# Design review: a minibinder for a Paenibacillus Dps family protein

Target, a Dps family protein from Paenibacillus: MAKSDAKSTGKTNKSGLEPLMNEQVANLNVLYVKLHSYHWYVKGNNFFRLHLKFEELYNEVSEQMDAIAERMLTLKWNPAATLKEYLELATIQEASGKEEPQAMVQHLLEDLATLCESYREGIEQAGKAGDDATADLLTGYVGSLEKHMWMLRAYLG

Starting binder, 67 residues: QRPLTAYEQARRDYRPKVQELLQRNRERRERGEEPPPVEELKAELRRMREETLRENAAKIAEEDAQQ

Predicted complex (target, then binder):
């Protein structure tokens, strides 16, 4: 039961931006929970660094999800807002709860890459719609996530 | 009850392809295989996005023309 079958389906919302932003809200919520799982369960030599890094990231993820959802509302769209909707719309997977630290960082790197590619498509769609404000918002998030990806790659060696 | 827009359908088509790709990468790691470089993952994601948009291209063009 995806949000895409909601009341706004089939109306004047013809850009690819709305369904993409809604999917991204869902992805950010799944990632938020996943980062908490990693934050709580990470163990080993790098505990203190990873514990803090995962917290830094879920705070940033929380800020991005709120900004994107509120931008959707500003555009008169309806963001997904229930856990069921998030799981139905998200492209990334939940944590297993049993990852070793190396796997946590690798999965996170792949998830951030997935989010960045969706943001880049959103930037293209916003540009086609003449929506510079949305394009600028998403562009800033690509930059932030790519910086984190560089740091995570450096961690993995 | 309304039918999906062509763009909504394209995202719906894209999602399981991404989920399958990410799951395959994780299963490879669980078997001890090296993960693909992030640049390969990004390229595959773009390819799948373009494929789903192409698969919905006629309806996208029709709906864009109504704008």

The binder's first helix runs past target G16, P19 and L20 and along the target's A90–E94 loop. Its second helix lies against an acid-rich target helix bearing E110, E117 and E121. All structures and binding effects here are computed from modelled interfaces, and none is measured.

Each round edits the working design, the best binder so far.

## 1. V18I, L22K, V38I

Together these edits are predicted to bind far worse than the start. Binder V18 and L22 originally rest on target T91 and I92, and V38 on target L109. The variant finds no reliable pose, so the cause is unresolved and the working design stands.

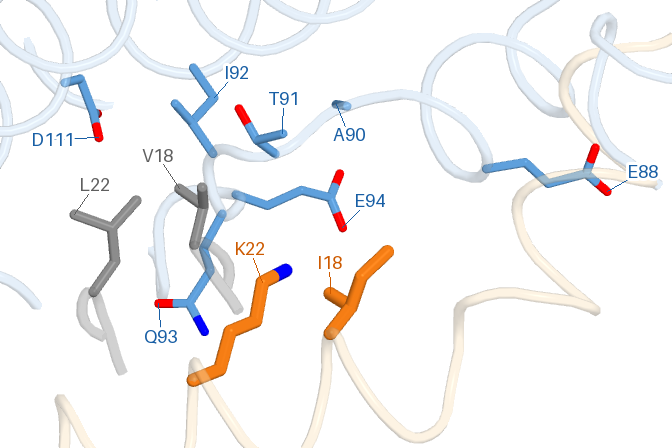
L22K and V18I laid onto the earlier pose near target T91 and I92, with old side chains gray, new ones orange and target residues blue. In every panel, a dashed line is a polar contact in that particular model; the description keeps to bonds found in a majority of the models.

## 2. R11Y, V38I

The predicted binding outlook is positive, and this becomes the working design. Y11 gives up arginine's salt bridges to target E23 and E121, but keeps P19 and L20 covered and hydrogen-bonds to E121 and the G16 backbone. Binder R49 switches its salt bridge from target E121 to E23. In helix 2, I38 reaches beyond target L109 to E110 and A113. Fuller packing at either position could explain the gain.

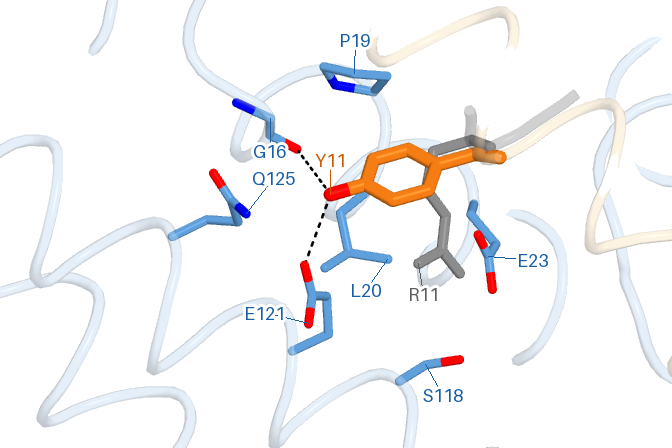
R11Y beside target G16, P19, L20 and E121.

## 3. Q19L, R49L

For this binder, the pair is predicted to hinder binding severely and is dropped. No dependable pose emerges. Leucine cannot reproduce Q19's hydrogen bond to the target A90 backbone, or R49's bonds to target E23 and S118, so lost polar partners are a plausible cause.

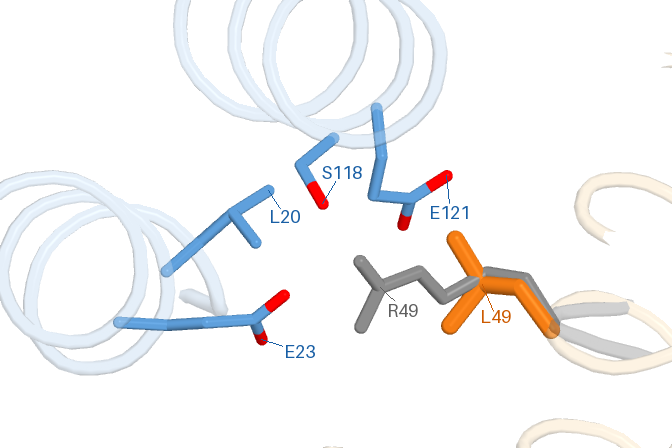
R49L laid onto the earlier pose near target E23, S118 and E121.

## 4. Y14K, Q23N

I read the prediction for these helix 1 edits as a large loss, and neither is kept. Lysine replaces a ring lying on target T91, while asparagine may be too short for Q23's hydrogen bond to target Q93. Without a credible pose, both explanations are tentative.

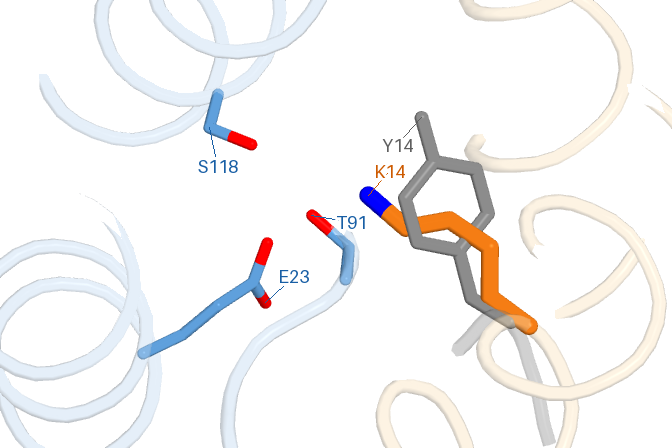
Y14K laid onto the earlier pose near target T91.

## 5. E8L, L53R

These edits are expected to lower affinity sharply and are discarded. L8 touches target P19, as the glutamate did. R53 turns a grazing contact with target E121 into a salt bridge, but sits near the like-charged target K128. The pose shifts, and binder Y7 leaves target S15 and Q125, perhaps costing more than the bridge returns.

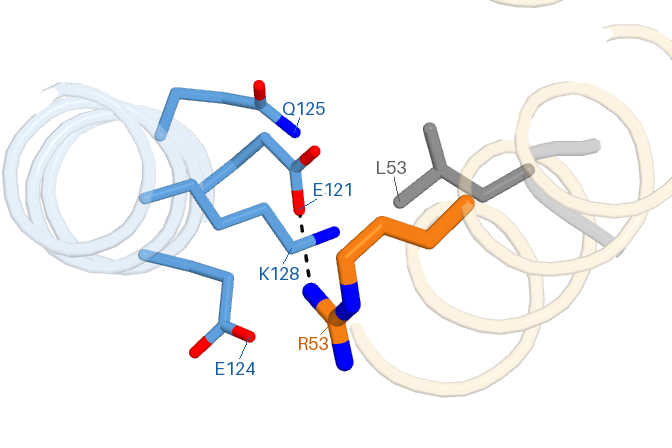
L53R near target E121 and K128, with the old binder laid onto the new pose.

## 6. R15E, Q23V, R49W

Against the working design, this set is predicted to be far worse, so it is not adopted. It removes R15's hydrogen bonds to the target E88 and L89 backbone, Q23's bond to target Q93, and R49's bridge to target E23. Any of these could explain why no convincing pose forms.

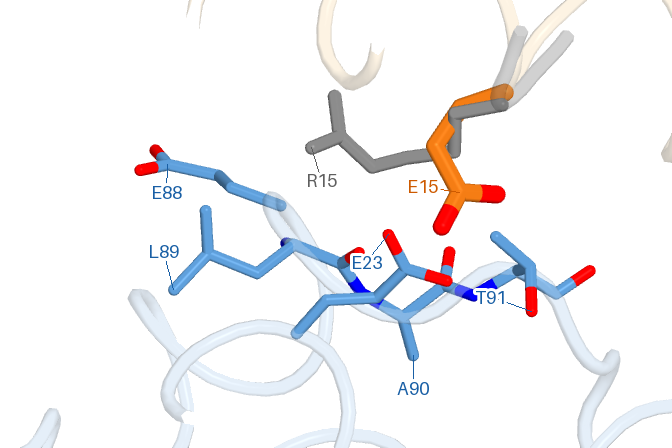
R15E laid onto the earlier pose near target E88 and L89.

## 7. R12K, L22K, R29F

The modelled outlook for binding is favorable, and all three edits join the working design. K22 trades leucine's contact with target I92 for a salt bridge to D111 and a hydrogen bond to T114. F29 extends arginine's contact with target Q102 across A103 and Q106. Position 12 has no lasting contact either way, making the other two the likelier contributors. L22K also appeared in round 1, so that loss probably depended on its context.

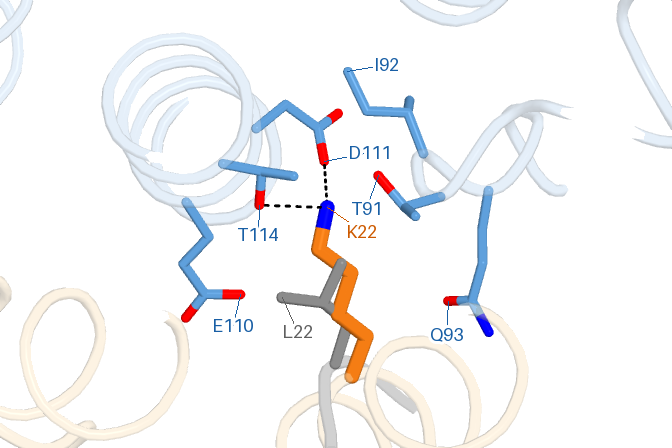
L22K among target I92, D111 and T114.

## 8. V18I, D64E

This pair is predicted to hinder binding and is set aside. I18 still sits on target T91, but binder Y14 loses that contact and Y11 stops packing against target E121. Neither acid at 64 engages the target steadily. Because V18I also featured in round 1, crowding around target T91 is a reasonable suspicion.

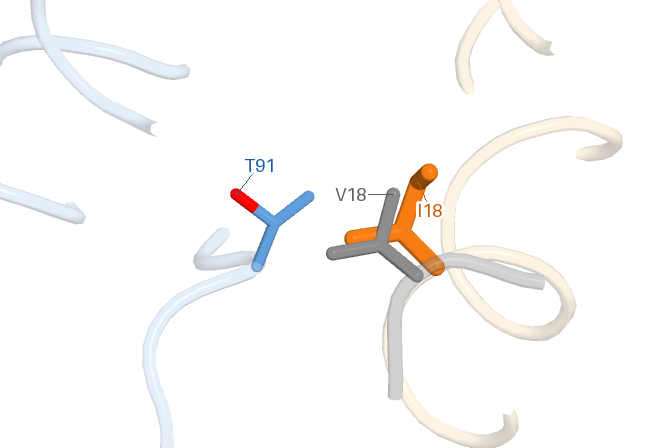
V18I against target T91.

## 9. E50R, D64E

As I read the prediction, binding barely changes, and the working design stays. Both helix 2 positions previously lacked steady contacts; now R50 pairs with target E124 and E64 with target K128. Binder Y11 meanwhile lets go of target E121. That may offset the new bridges, or such peripheral pairs may simply be worth little.

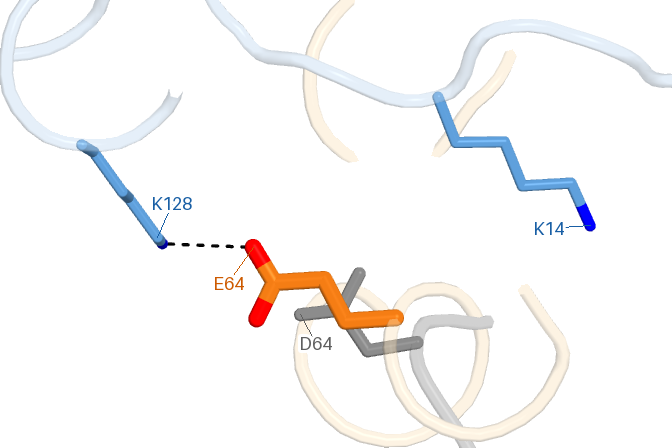
D64E near target K14 and K128.

## 10. R26E, F29M

Affinity is expected to fall steeply, and the edits are left behind. R26 lies near target K34, so reversing its charge looks attractive, but it also bonds to the target E94 backbone and leans on H107. Methionine replaces the flat F29 ring covering target Q102, A103 and Q106. No trustworthy pose remains to separate these effects.

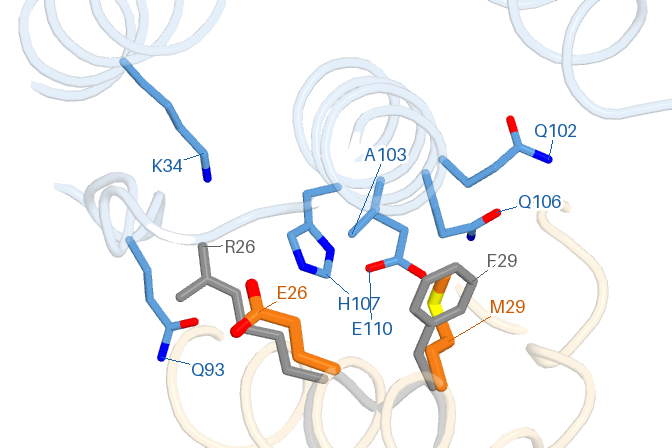
R26E and F29M laid onto the earlier pose near target K34, A103 and H107.

## 11. Y7H, P35S

The variant is predicted to bind worse than the working design, which is retained. H7 keeps target S15 and G16 but loses K14 and Q125. In the binder's loop, S35 only brushes target Q106, where proline sat against it. Thinner packing at both places may account for the decline.

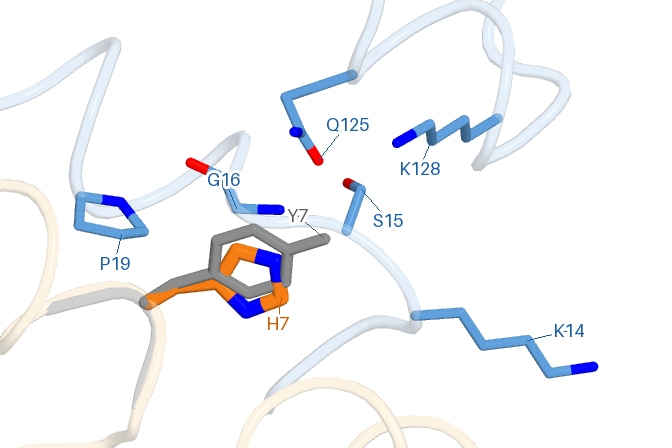
Y7H near target K14, S15, G16 and Q125.

## 12. Y11R, K22L

The computed binding outlook is strongly negative, so neither reversion is kept. They remove the ring over target P19 and L20 and the charge paired with target D111, and no reliable pose results. The starting binder docked with both R11 and L22, so lost contacts alone do not explain this.

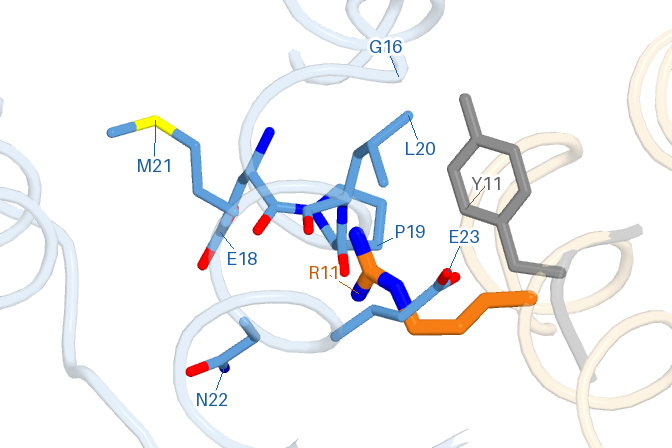
Y11R laid onto the earlier pose near target G16, P19 and L20.

## 13. Y7R, K22R

For this binder, these edits are predicted to weaken binding and are not carried forward. R7 merely grazes target G16, abandoning the tyrosine's broad footprint. R22 keeps target D111 and T114 and adds a bridge to E110, though it approaches the positive K34. As in round 11, losing Y7 is a plausible cause.

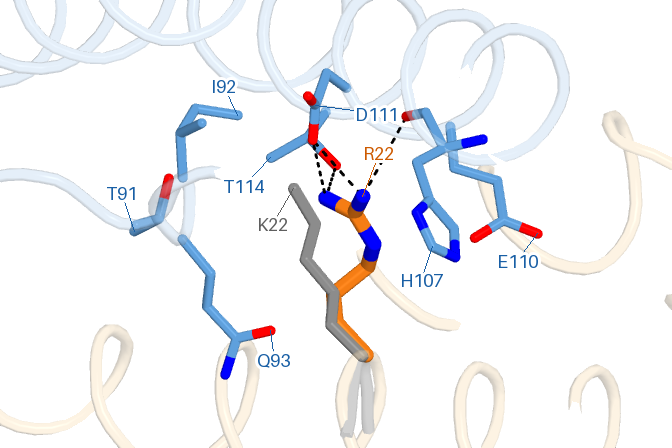
K22R among target H107, E110, D111 and T114.

## 14. R15Y, F29Q

I take the modelled result as a major loss, and the working design is unchanged. Y15 hydrogen-bonds to target E23 and still touches L89, but gives up arginine's backbone bonds and its packing on target E88, A90 and T91. Q29 makes no steady contact. Both edits appear to loosen helix 1's hold.

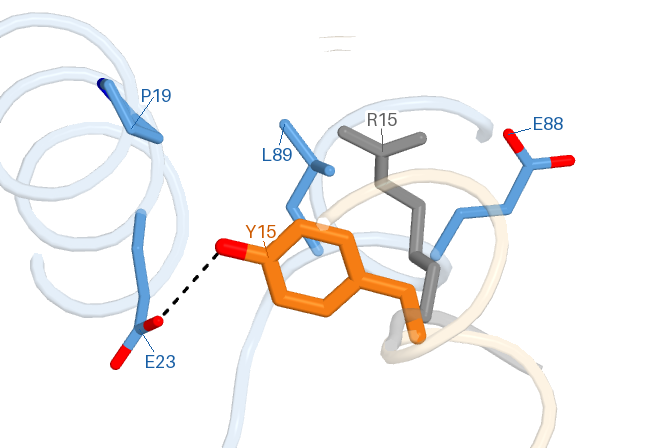
R15Y near target E23, E88 and L89, with the old binder laid onto the new pose.

## 15. K42M, M48I, E50R

These helix 2 edits are expected to leave affinity about the same and are not taken up. M42 keeps target A113 but loses lysine's packing on E117, its bridge to E146 and its repulsive neighbor R120, changes that may cancel. Positions 48 and 50 make no lasting contact before or after.

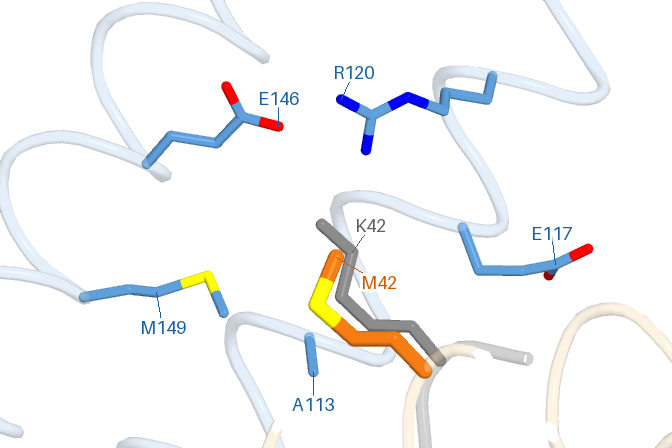
K42M near target A113, R120 and E146.

## 16. K42M, E50R, D64E

This set is predicted to be roughly equivalent to the working design, which stays. M42 again drops its charged neighbors, now touching target A113 and C116. R50 bridges to target E121 and E124 but nears K128, while E64 remains unengaged. The bridges from 50 and 64 vary between rounds, suggesting they contribute little.

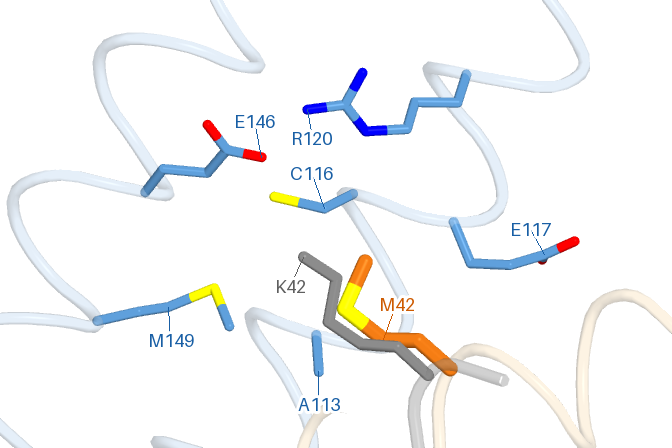
K42M beside target A113 and C116.

## The resulting design

The best design comes from round 7 and carries R11Y, R12K, L22K, R29F and V38I. It has a confidently modelled interface and is predicted to bind far better than the start.

Final sequence: QRPLTAYEQAYKDYRPKVQELKQRNRERFERGEEPPPIEELKAELRRMREETLRENAAKIAEEDAQQ

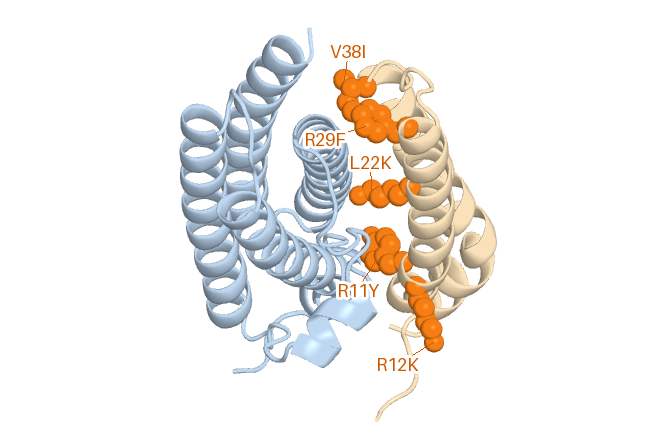
The final complex, with the target pale blue, the binder pale orange and side chains that differ from the start as orange spheres.

## What this target wants

The predictions favor aromatic coverage at both ends of binder helix 1: Y7 over target K14–G16, Y11 over target P19 and L20, and F29 over target Q102, A103 and Q106. Between them, they favor compact V18 and aromatic Y14 against target T91, with R15, Q19 and R26 donating hydrogen bonds to the target backbone from E88 to E94. Binder K22 suits target D111 and T114. On helix 2, the preferred arrangement has hydrophobic I38 against target L109 and A113, and positive R49 reaching target E23 and S118.

Variants that replace those rings, remove the backbone-binding side chains, enlarge V18, alter Q23 or P35, or put a hydrophobic residue at 49 all fare worse in the models. Extra salt bridges from binder positions 50, 53 and 64 bring no predicted gain, while 42 and 48 appear tolerant. Every edit was tested alongside others, so each single-position preference remains an inference.